# Replacements in a minibinder against an Armatimonas glyoxalase-family enzyme

The target, a catechol 2,3-dioxygenase-like lactoylglutathione lyase family enzyme from Armatimonas: MAAAKTHVSLNVSDVIRSVAFYEAFFGVPAHKIRPGYANFDLETPALKLALNQSALPATGGALNHLGVVLDSVEAVQAARERLTAAGLVSLDEGDTVCCHARQEKVWAQDPDGNSWEIYTILDDMMDGAFEAPPQAGAEPAGCCTPQARGLSLTMAKTGCGCS

The starting 72-residue minibinder: GLSPQEQRFAVIDKLSALYRKNGLDVTEVPRTFRKIKAYYKKQGISNEEMYKRVLAMTDGELMDLVKEVYAQ

Co-folded model of the target and the binder:
């Protein structure tokens, strides 16, 4: 069906706050804003996102996160620049600490805690010229190790080699 | 201190509260916020600095700013 468009509807605690977030996130104004309701009707990505005000937004339920897949690293970096200027980039994942693998993705979190991922799939870039991201042992230039739980993993040498 | 995202939310909440107090249509707040951003961008002022300035305003100062950005 050539006219098909993904439709997502979110419960949000404050529609006005969420509109301000999503206008910066998508880079376009909301399509419709009404008391307790708003939506975005996008062509790229092909998405209709609805925002419904609720006293009990459903964060932490079945929804893990949402995403926008873009065609290139350059498009992801343009989105990162827009989100950084608006102060919306999430830093919880440590993406900015490891500069090697994170050029192809950026995260933002909406006012109700829904995570959005903007990314590109390098190994799915249509012509097969791209490879899967580096795997275990190669992916983080040996440096940006997970330090969050253990003070130092036995394999984790400090001095992240991302420079 | 508040993160930039927390400051952004606080600016939106402050505009919404101002509109409610004055009987204005709260659904116009996102448009007003965009106009305020554009107004400060023309002056070379970053969004983060704009958040700090707006949050420091009195209600009267903020209403004056709203009037100014709609007069542009």
């Amino acid at each position: 069906m050539a006219a098909a468009k993904t439709h997502v509807s979110l419960n949000v605690s404050d529609v006005i706050r969420s509109v301000a977030f999503y206008e910066a996130f998508f880079g376009v104004p909301a399509h419709k804003i009404r008391p307790g309701y708003a939506n975005f009707d996008l062509e790229t990505p092909a998405l209709k996102l609805a925002l419904n005000q609720s006293a009990l937004p459903a964060t932490g339920g079945a929804l893990n996160h949402l995403g926008v897949v873009l065609d290139s690293v350059e498009a992801v970096q343009a989105a990162r620049e827009r989100l950084t200027a608006a102060g919306l980039v999430s830093l919880d994942e440590g993406d900015t600490v490891c500069c090697h693998a994170r050029q192809e993705k950026v995260w933002a979190q909406d006012p109700d805690g829904n995570s959005w991922e903007i990314y590109t799939i390098l190994d799915d870039m249509m012509d097969g010229a791209f490879e899967a991201p580096p795997q275990a042992g190669a992916e983080p230039a040996g440096c940006c190790t997970p330090q969050a739980r253990g003070l130092s993993l036995t394999m984790a040498k400090t001095g992240c080699g991302c420079s | 201190g508040l993160s930039p995202q927390e400051q952004r939310f606080a600016v939106i909440d402050k505009l919404s509260a101002l509109y409610r107090k004055n009987g204005l249509d709260v659904t116009e707040v996102p448009r007003t916020f965009r106009k305020i951003k554009a107004y400060y961008k023309k002056q070379g002022i970053s969004n983060e600095e704009m958040y700090k300035r707006v949050l420091a305003m009195t209600d009267g100062e903020l209403m004056d700013l709203v009037k100014e950005v709609y007069a542009q």

The site comprised a target helix bearing Ile16, Arg17, Ala20 and Glu23, a helix end and loop from Ala85 to Leu88, and patches around Ile33 and Pro111. The binder's first helix reached across the site, its second lay against Ile16 and Ile33, and its third met Ala85 and Ala86. All structures and binding outcomes here were computed, and none was measured.

## 1. Thr27→Tyr

Replacing binder Thr27 with Tyr left predicted binding about the same. Threonine already rested against target Ile33, Arg34 and Pro35. The ring also reached Ile16, and binder Arg8 picked up target Leu88, but the extra contact brought no clear benefit, so threonine stayed.

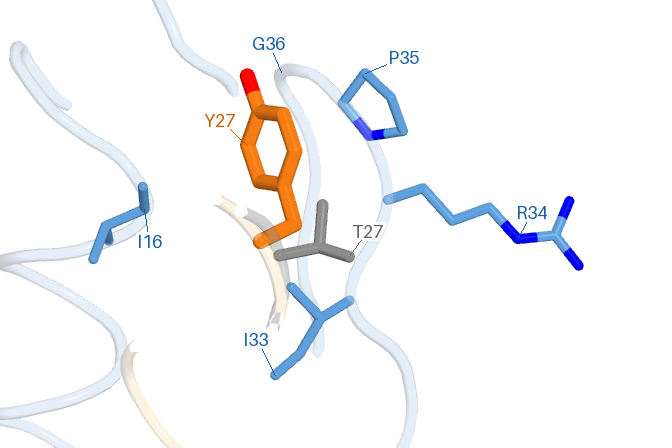
Thr27→Tyr near Ile16, Ile33, Arg34 and Pro35, with the old side chain gray, the new one orange and target residues blue. The close-ups each come from a single predicted structure, whose polar contacts are dashed; the text follows the consensus of the predictions, so the two can differ.

## 2. Asp13→Leu

Binder Asp13→Leu gave a far poorer predicted binder. The aspartate formed a salt bridge with target Arg17, despite lying close to the like-charged Asp14. With leucine the model could not place the binder reliably, suggesting that the bridge outweighed any repulsion.

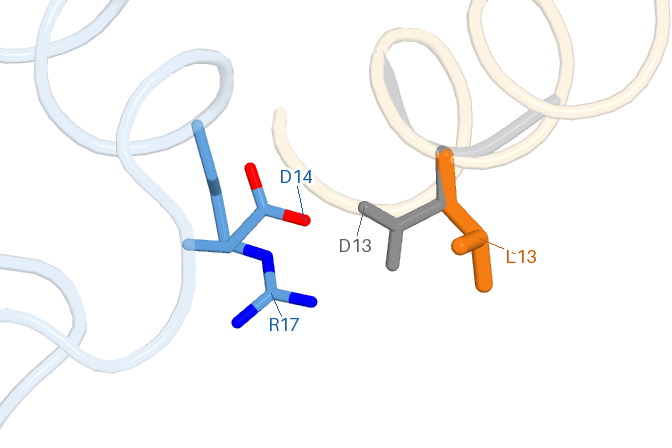
Asp13→Leu laid onto the earlier pose, with target Asp14 and Arg17.

## 3. Pro30→Phe

Pro30→Phe, in the binder's second helix, was expected to reduce affinity sharply. Proline nestled against target Ile16, Val19 and Ile33, whereas the variant had no dependable binding mode. A phenyl ring was probably too bulky for this hydrophobic patch.

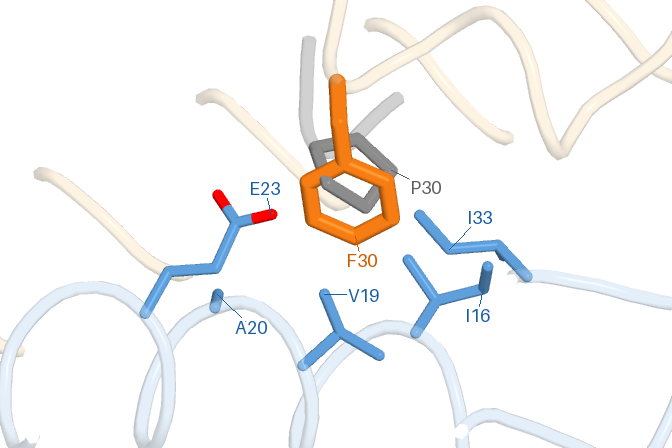
Pro30→Phe beside target Ile16, Val19, Ala20, Glu23 and Ile33.

## 4. Pro4→Met

With Pro4→Met, near the binder's N-terminus, the modelled interaction got stronger. Proline had touched only target Gly87, while the longer, flexible methionine also covered Ala86. Binder Arg8 gained contact with target Ala86 and Leu88, and binder Phe9 with target Phe21, suggesting a closer fit of the first helix. This became the best design so far.

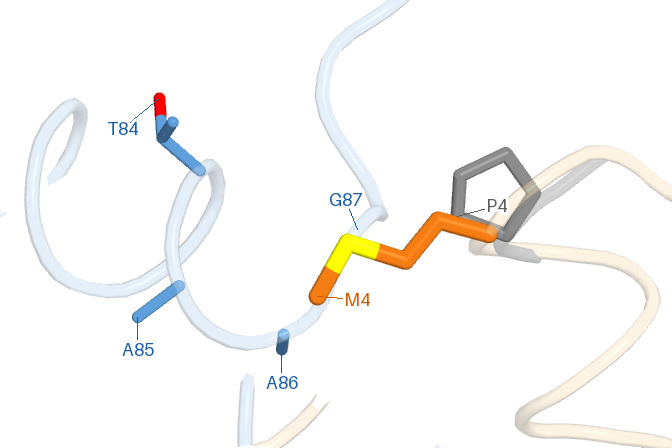
Pro4→Met against target residues Thr84 to Gly87.

## 5. Arg8→Lys

Binder Arg8→Lys was much less likely to bind, by the model. Arginine hydrogen-bonded to the backbone of target Ala20 and leaned on Ala86 and Leu88; lysine yielded no convincing complex. The charge was preserved, so the broad, flat end of arginine may have been what suited this largely nonpolar spot.

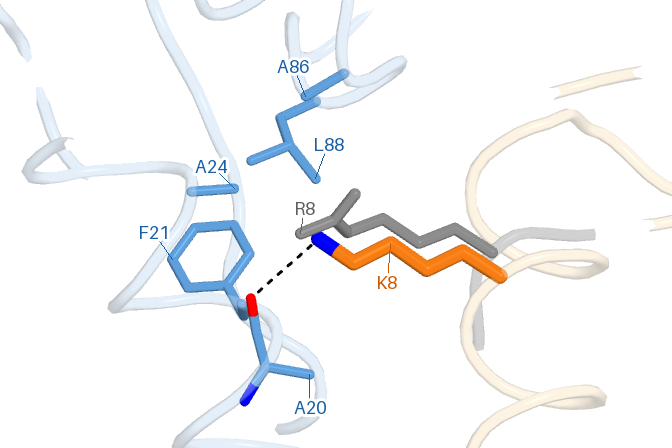
Arg8→Lys among target Ala20, Phe21, Ala24, Ala86 and Leu88.

## 6. Tyr51→Asn

Tyr51→Asn, in the binder's third helix, was a predicted loss. Tyrosine had hydrogen-bonded to the backbone of target Ala86, but the shorter asparagine made no lasting contact. Binder Arg8 also slipped off target Ala86 and Leu88, so the ring may have helped support that corner of the interface.

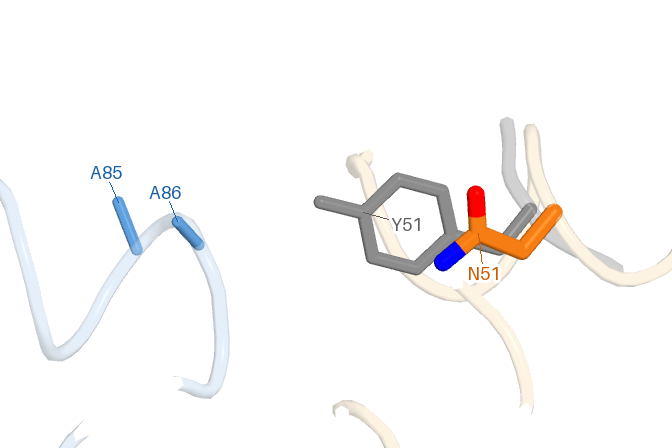
Tyr51→Asn near target Ala85 and Ala86.

## 7. Phe9→Tyr

Binder Phe9→Tyr was expected to enhance affinity. The ring kept target Arg17 and Pro111 but left Phe21, while target Ala86 gained packing from binder Tyr51 and lost it from Arg8. These exchanges did not clearly explain the improvement, although a hydroxyl might suit the partly polar surroundings. Tyr9 joined Met4 in the best design so far.

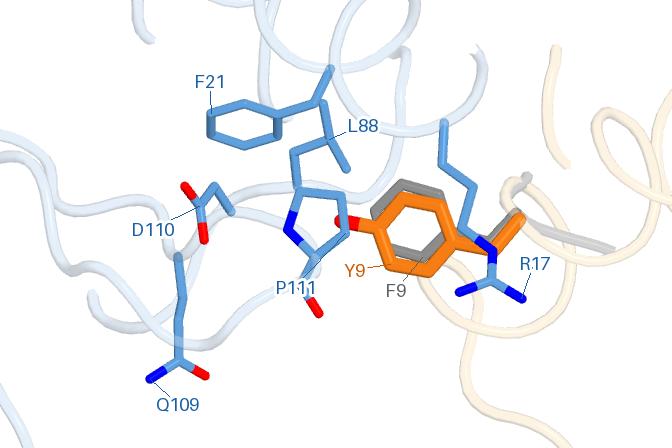
Phe9→Tyr with target Arg17, Phe21, Leu88 and Gln109 to Pro111.

## 8. Asp13→Ala

Binder Asp13→Ala brought a large predicted loss. The salt bridge to target Arg17 was no longer possible, and no reliable pose emerged. Alanine is small and favors helices, so leucine's bulk was unlikely to have been the whole problem earlier.

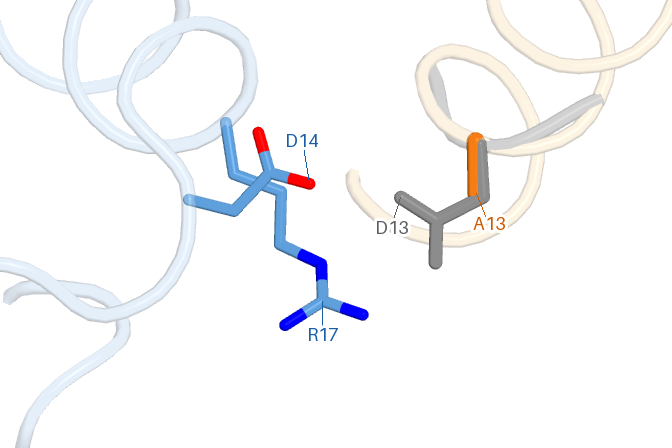
Asp13→Ala superimposed on the earlier pose, beside target Asp14 and Arg17.

## 9. Asn47→Ile

The modelled interaction got much weaker with binder Asn47→Ile. Asparagine both touched target Ala85 and hydrogen-bonded to its backbone; isoleucine, whose side chain cannot make that bond, sat against Ala86 instead. Binder Arg8 switched its backbone partner from target Ala20 to Gly87, and binder Met4 and Gln5 lost target Ala86 and Leu88, respectively. The amide probably helped hold the binder in register.

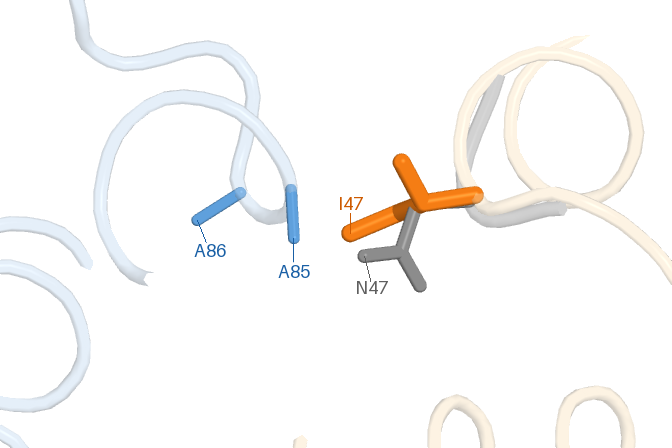
Asn47→Ile at target Ala85 and Ala86.

## 10. Asp13→Ser

Binder Asp13→Ser made binding far less likely, by the model. Once more the binder's position was uncertain. A short, neutral hydroxyl apparently could not substitute for a carboxylate opposite target Arg17.

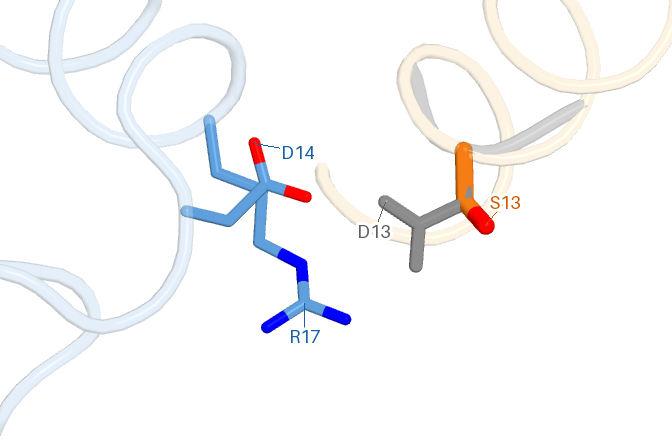
Asp13→Ser overlaid on the earlier pose, with target Asp14 and Arg17.

## 11. Ser16→Asn

Binder Ser16→Asn produced a poorer predicted binder. Serine only grazed target Ile16. Asparagine pressed against it, but binder Val26 lost its own contact there, and trading a hydrocarbon neighbor for a polar amide was plausibly a bad exchange.

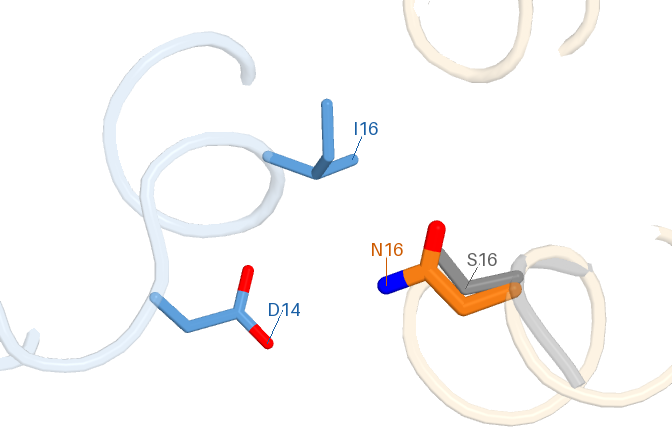
Binder Ser16→Asn near target Asp14 and Ile16.

## 12. Ser16→Asp

Binder Ser16→Asp was expected to reduce affinity substantially. Like serine, aspartate just brushed target Ile16, yet binder Val26 again lost that residue. Binder Tyr9 and Tyr51 stopped packing against target Arg17 and Ala86, respectively, although Arg8 regained Ala86. A larger polar group seemed unwelcome beside the isoleucine, especially a charged one.

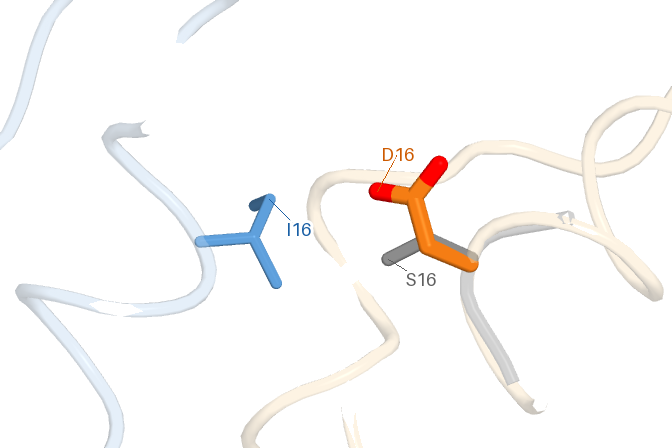
Binder Ser16→Asp next to target Ile16.

## 13. Asp13→Arg

With binder Asp13→Arg, the modelled interaction weakened greatly. A positive charge might in principle have paired with target Asp14, but it also faced Arg17, and the model found no trustworthy arrangement. Every replacement tried here had removed the negative charge, pointing to the salt bridge as an anchor.

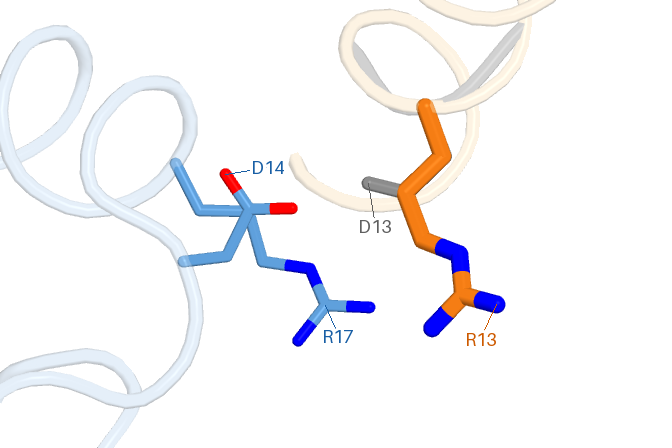
Asp13→Arg placed on the earlier pose, near target Asp14 and Arg17.

## 14. Arg8→Phe

Binder Arg8→Phe was a better predicted binder. Arginine had touched target Leu88 and hydrogen-bonded to the Ala20 backbone. Phenylalanine gave up that bond but settled among Ala20, Phe21, Ala86 and Leu88, while binder Gln5 lost its hydrogen bond to the target Gln109 backbone. Taken with the lysine result, this suggested a hydrophobic pocket that rewarded a broad, flat group and needed no charge. Phe8 was carried into the best design so far.

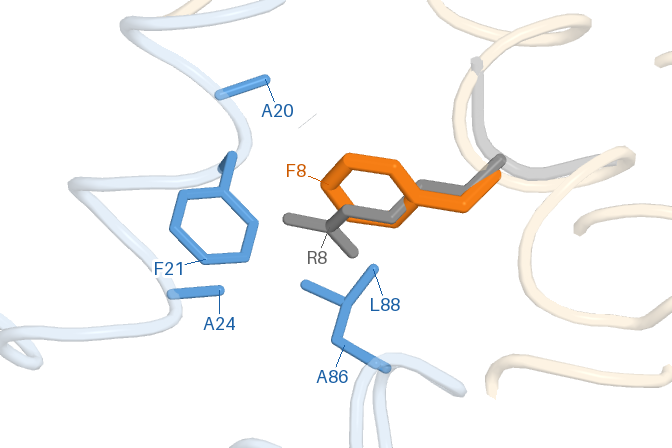
Arg8→Phe among target Ala20, Phe21, Ala24, Ala86 and Leu88.

## 15. Gln5→Ala

Binder Gln5→Ala made no appreciable difference to predicted affinity. Glutamine's packing against target Leu88 gave way to a main-chain hydrogen bond with the Gly87 backbone. The exchange appeared even, and glutamine was kept.

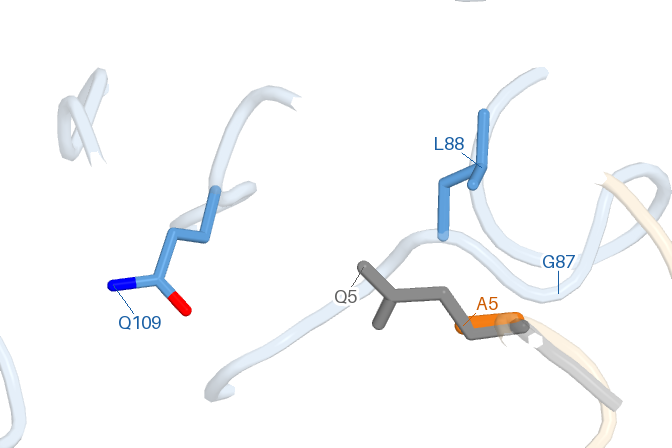
Gln5→Ala beside target Gly87, Leu88 and Gln109.

## 16. Gln5→Ser

The modelled interaction held roughly steady with binder Gln5→Ser. Serine made the same backbone bond to target Gly87 in place of the Leu88 contact, and binder Met4 lost target Ala86. The side chain seemed to matter little here, and Gln5 remained.

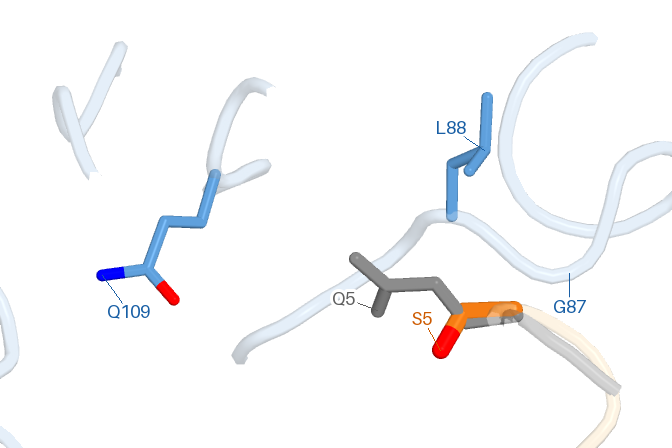
Gln5→Ser beside target Gly87, Leu88 and Gln109.

## 17. Ile12→Val

Binder Ile12→Val was about as likely to bind, by the model. Valine retained isoleucine's contacts with target Ile16, Arg17 and Ala20, and binder Phe33 now touched Ala20, perhaps compensating for the smaller side chain. Isoleucine stayed.

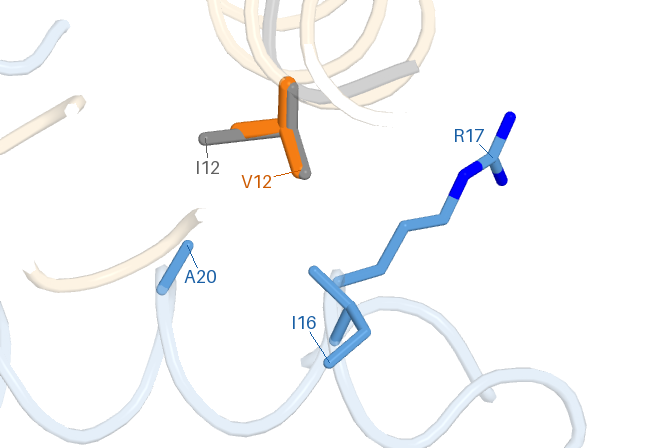
Ile12→Val against target Ile16, Arg17 and Ala20.

## 18. Tyr51→Phe

Binder Tyr51→Phe gave neither a predicted gain nor a loss. The hydrogen bond to the target Ala86 backbone disappeared, but the ring still lay against that residue. Alongside the asparagine result, this implied that the ring mattered more than its hydroxyl. Tyrosine was retained.

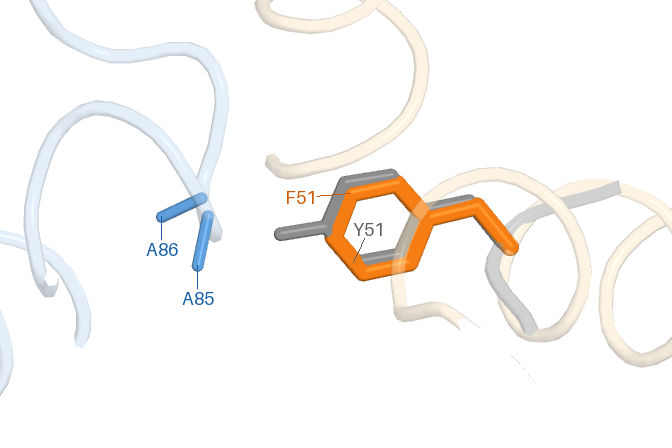
Tyr51→Phe near target Ala85 and Ala86.

## The final design

The best design overall was candidate 14, combining Pro4→Met, Phe9→Tyr and Arg8→Phe, all in the first helix. It was a far better predicted binder than the start, with a confidently modelled interface.

Its sequence: GLSMQEQFYAVIDKLSALYRKNGLDVTEVPRTFRKIKAYYKKQGISNEEMYKRVLAMTDGELMDLVKEVYAQ

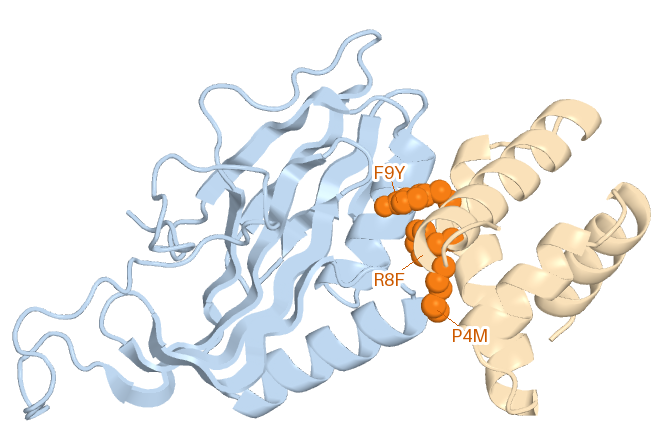
The final complex, with the target pale blue, the binder pale orange and the side chains that differ from the start as orange spheres.

## What the target wants

The predictions favored hydrophobic packing along the binder's first helix: phenylalanine at position 8 between target Ala20, Phe21, Ala86 and Leu88, methionine at 4 over Ala86 and Gly87, and tyrosine at 9 against Arg17, Leu88 and Pro111. Isoleucine and valine served about equally at 12, as did tyrosine and phenylalanine at 51. Positions 5 and 27 tolerated the replacements tried.

They also favored keeping binder Asp13 opposite target Arg17, Asn47 at the target Ala85 backbone, and the compact Pro30 against target Ile16, Val19 and Ile33. Binder Arg34 paired with target Glu23 in both the starting and final designs, but its importance was untested.

By the model, the things to avoid were loss of the negative charge at binder position 13, lysine at 8, a bulky ring at 30, isoleucine in place of the amide at 47, a short polar residue at 51, and asparagine or aspartate in place of the small serine at 16.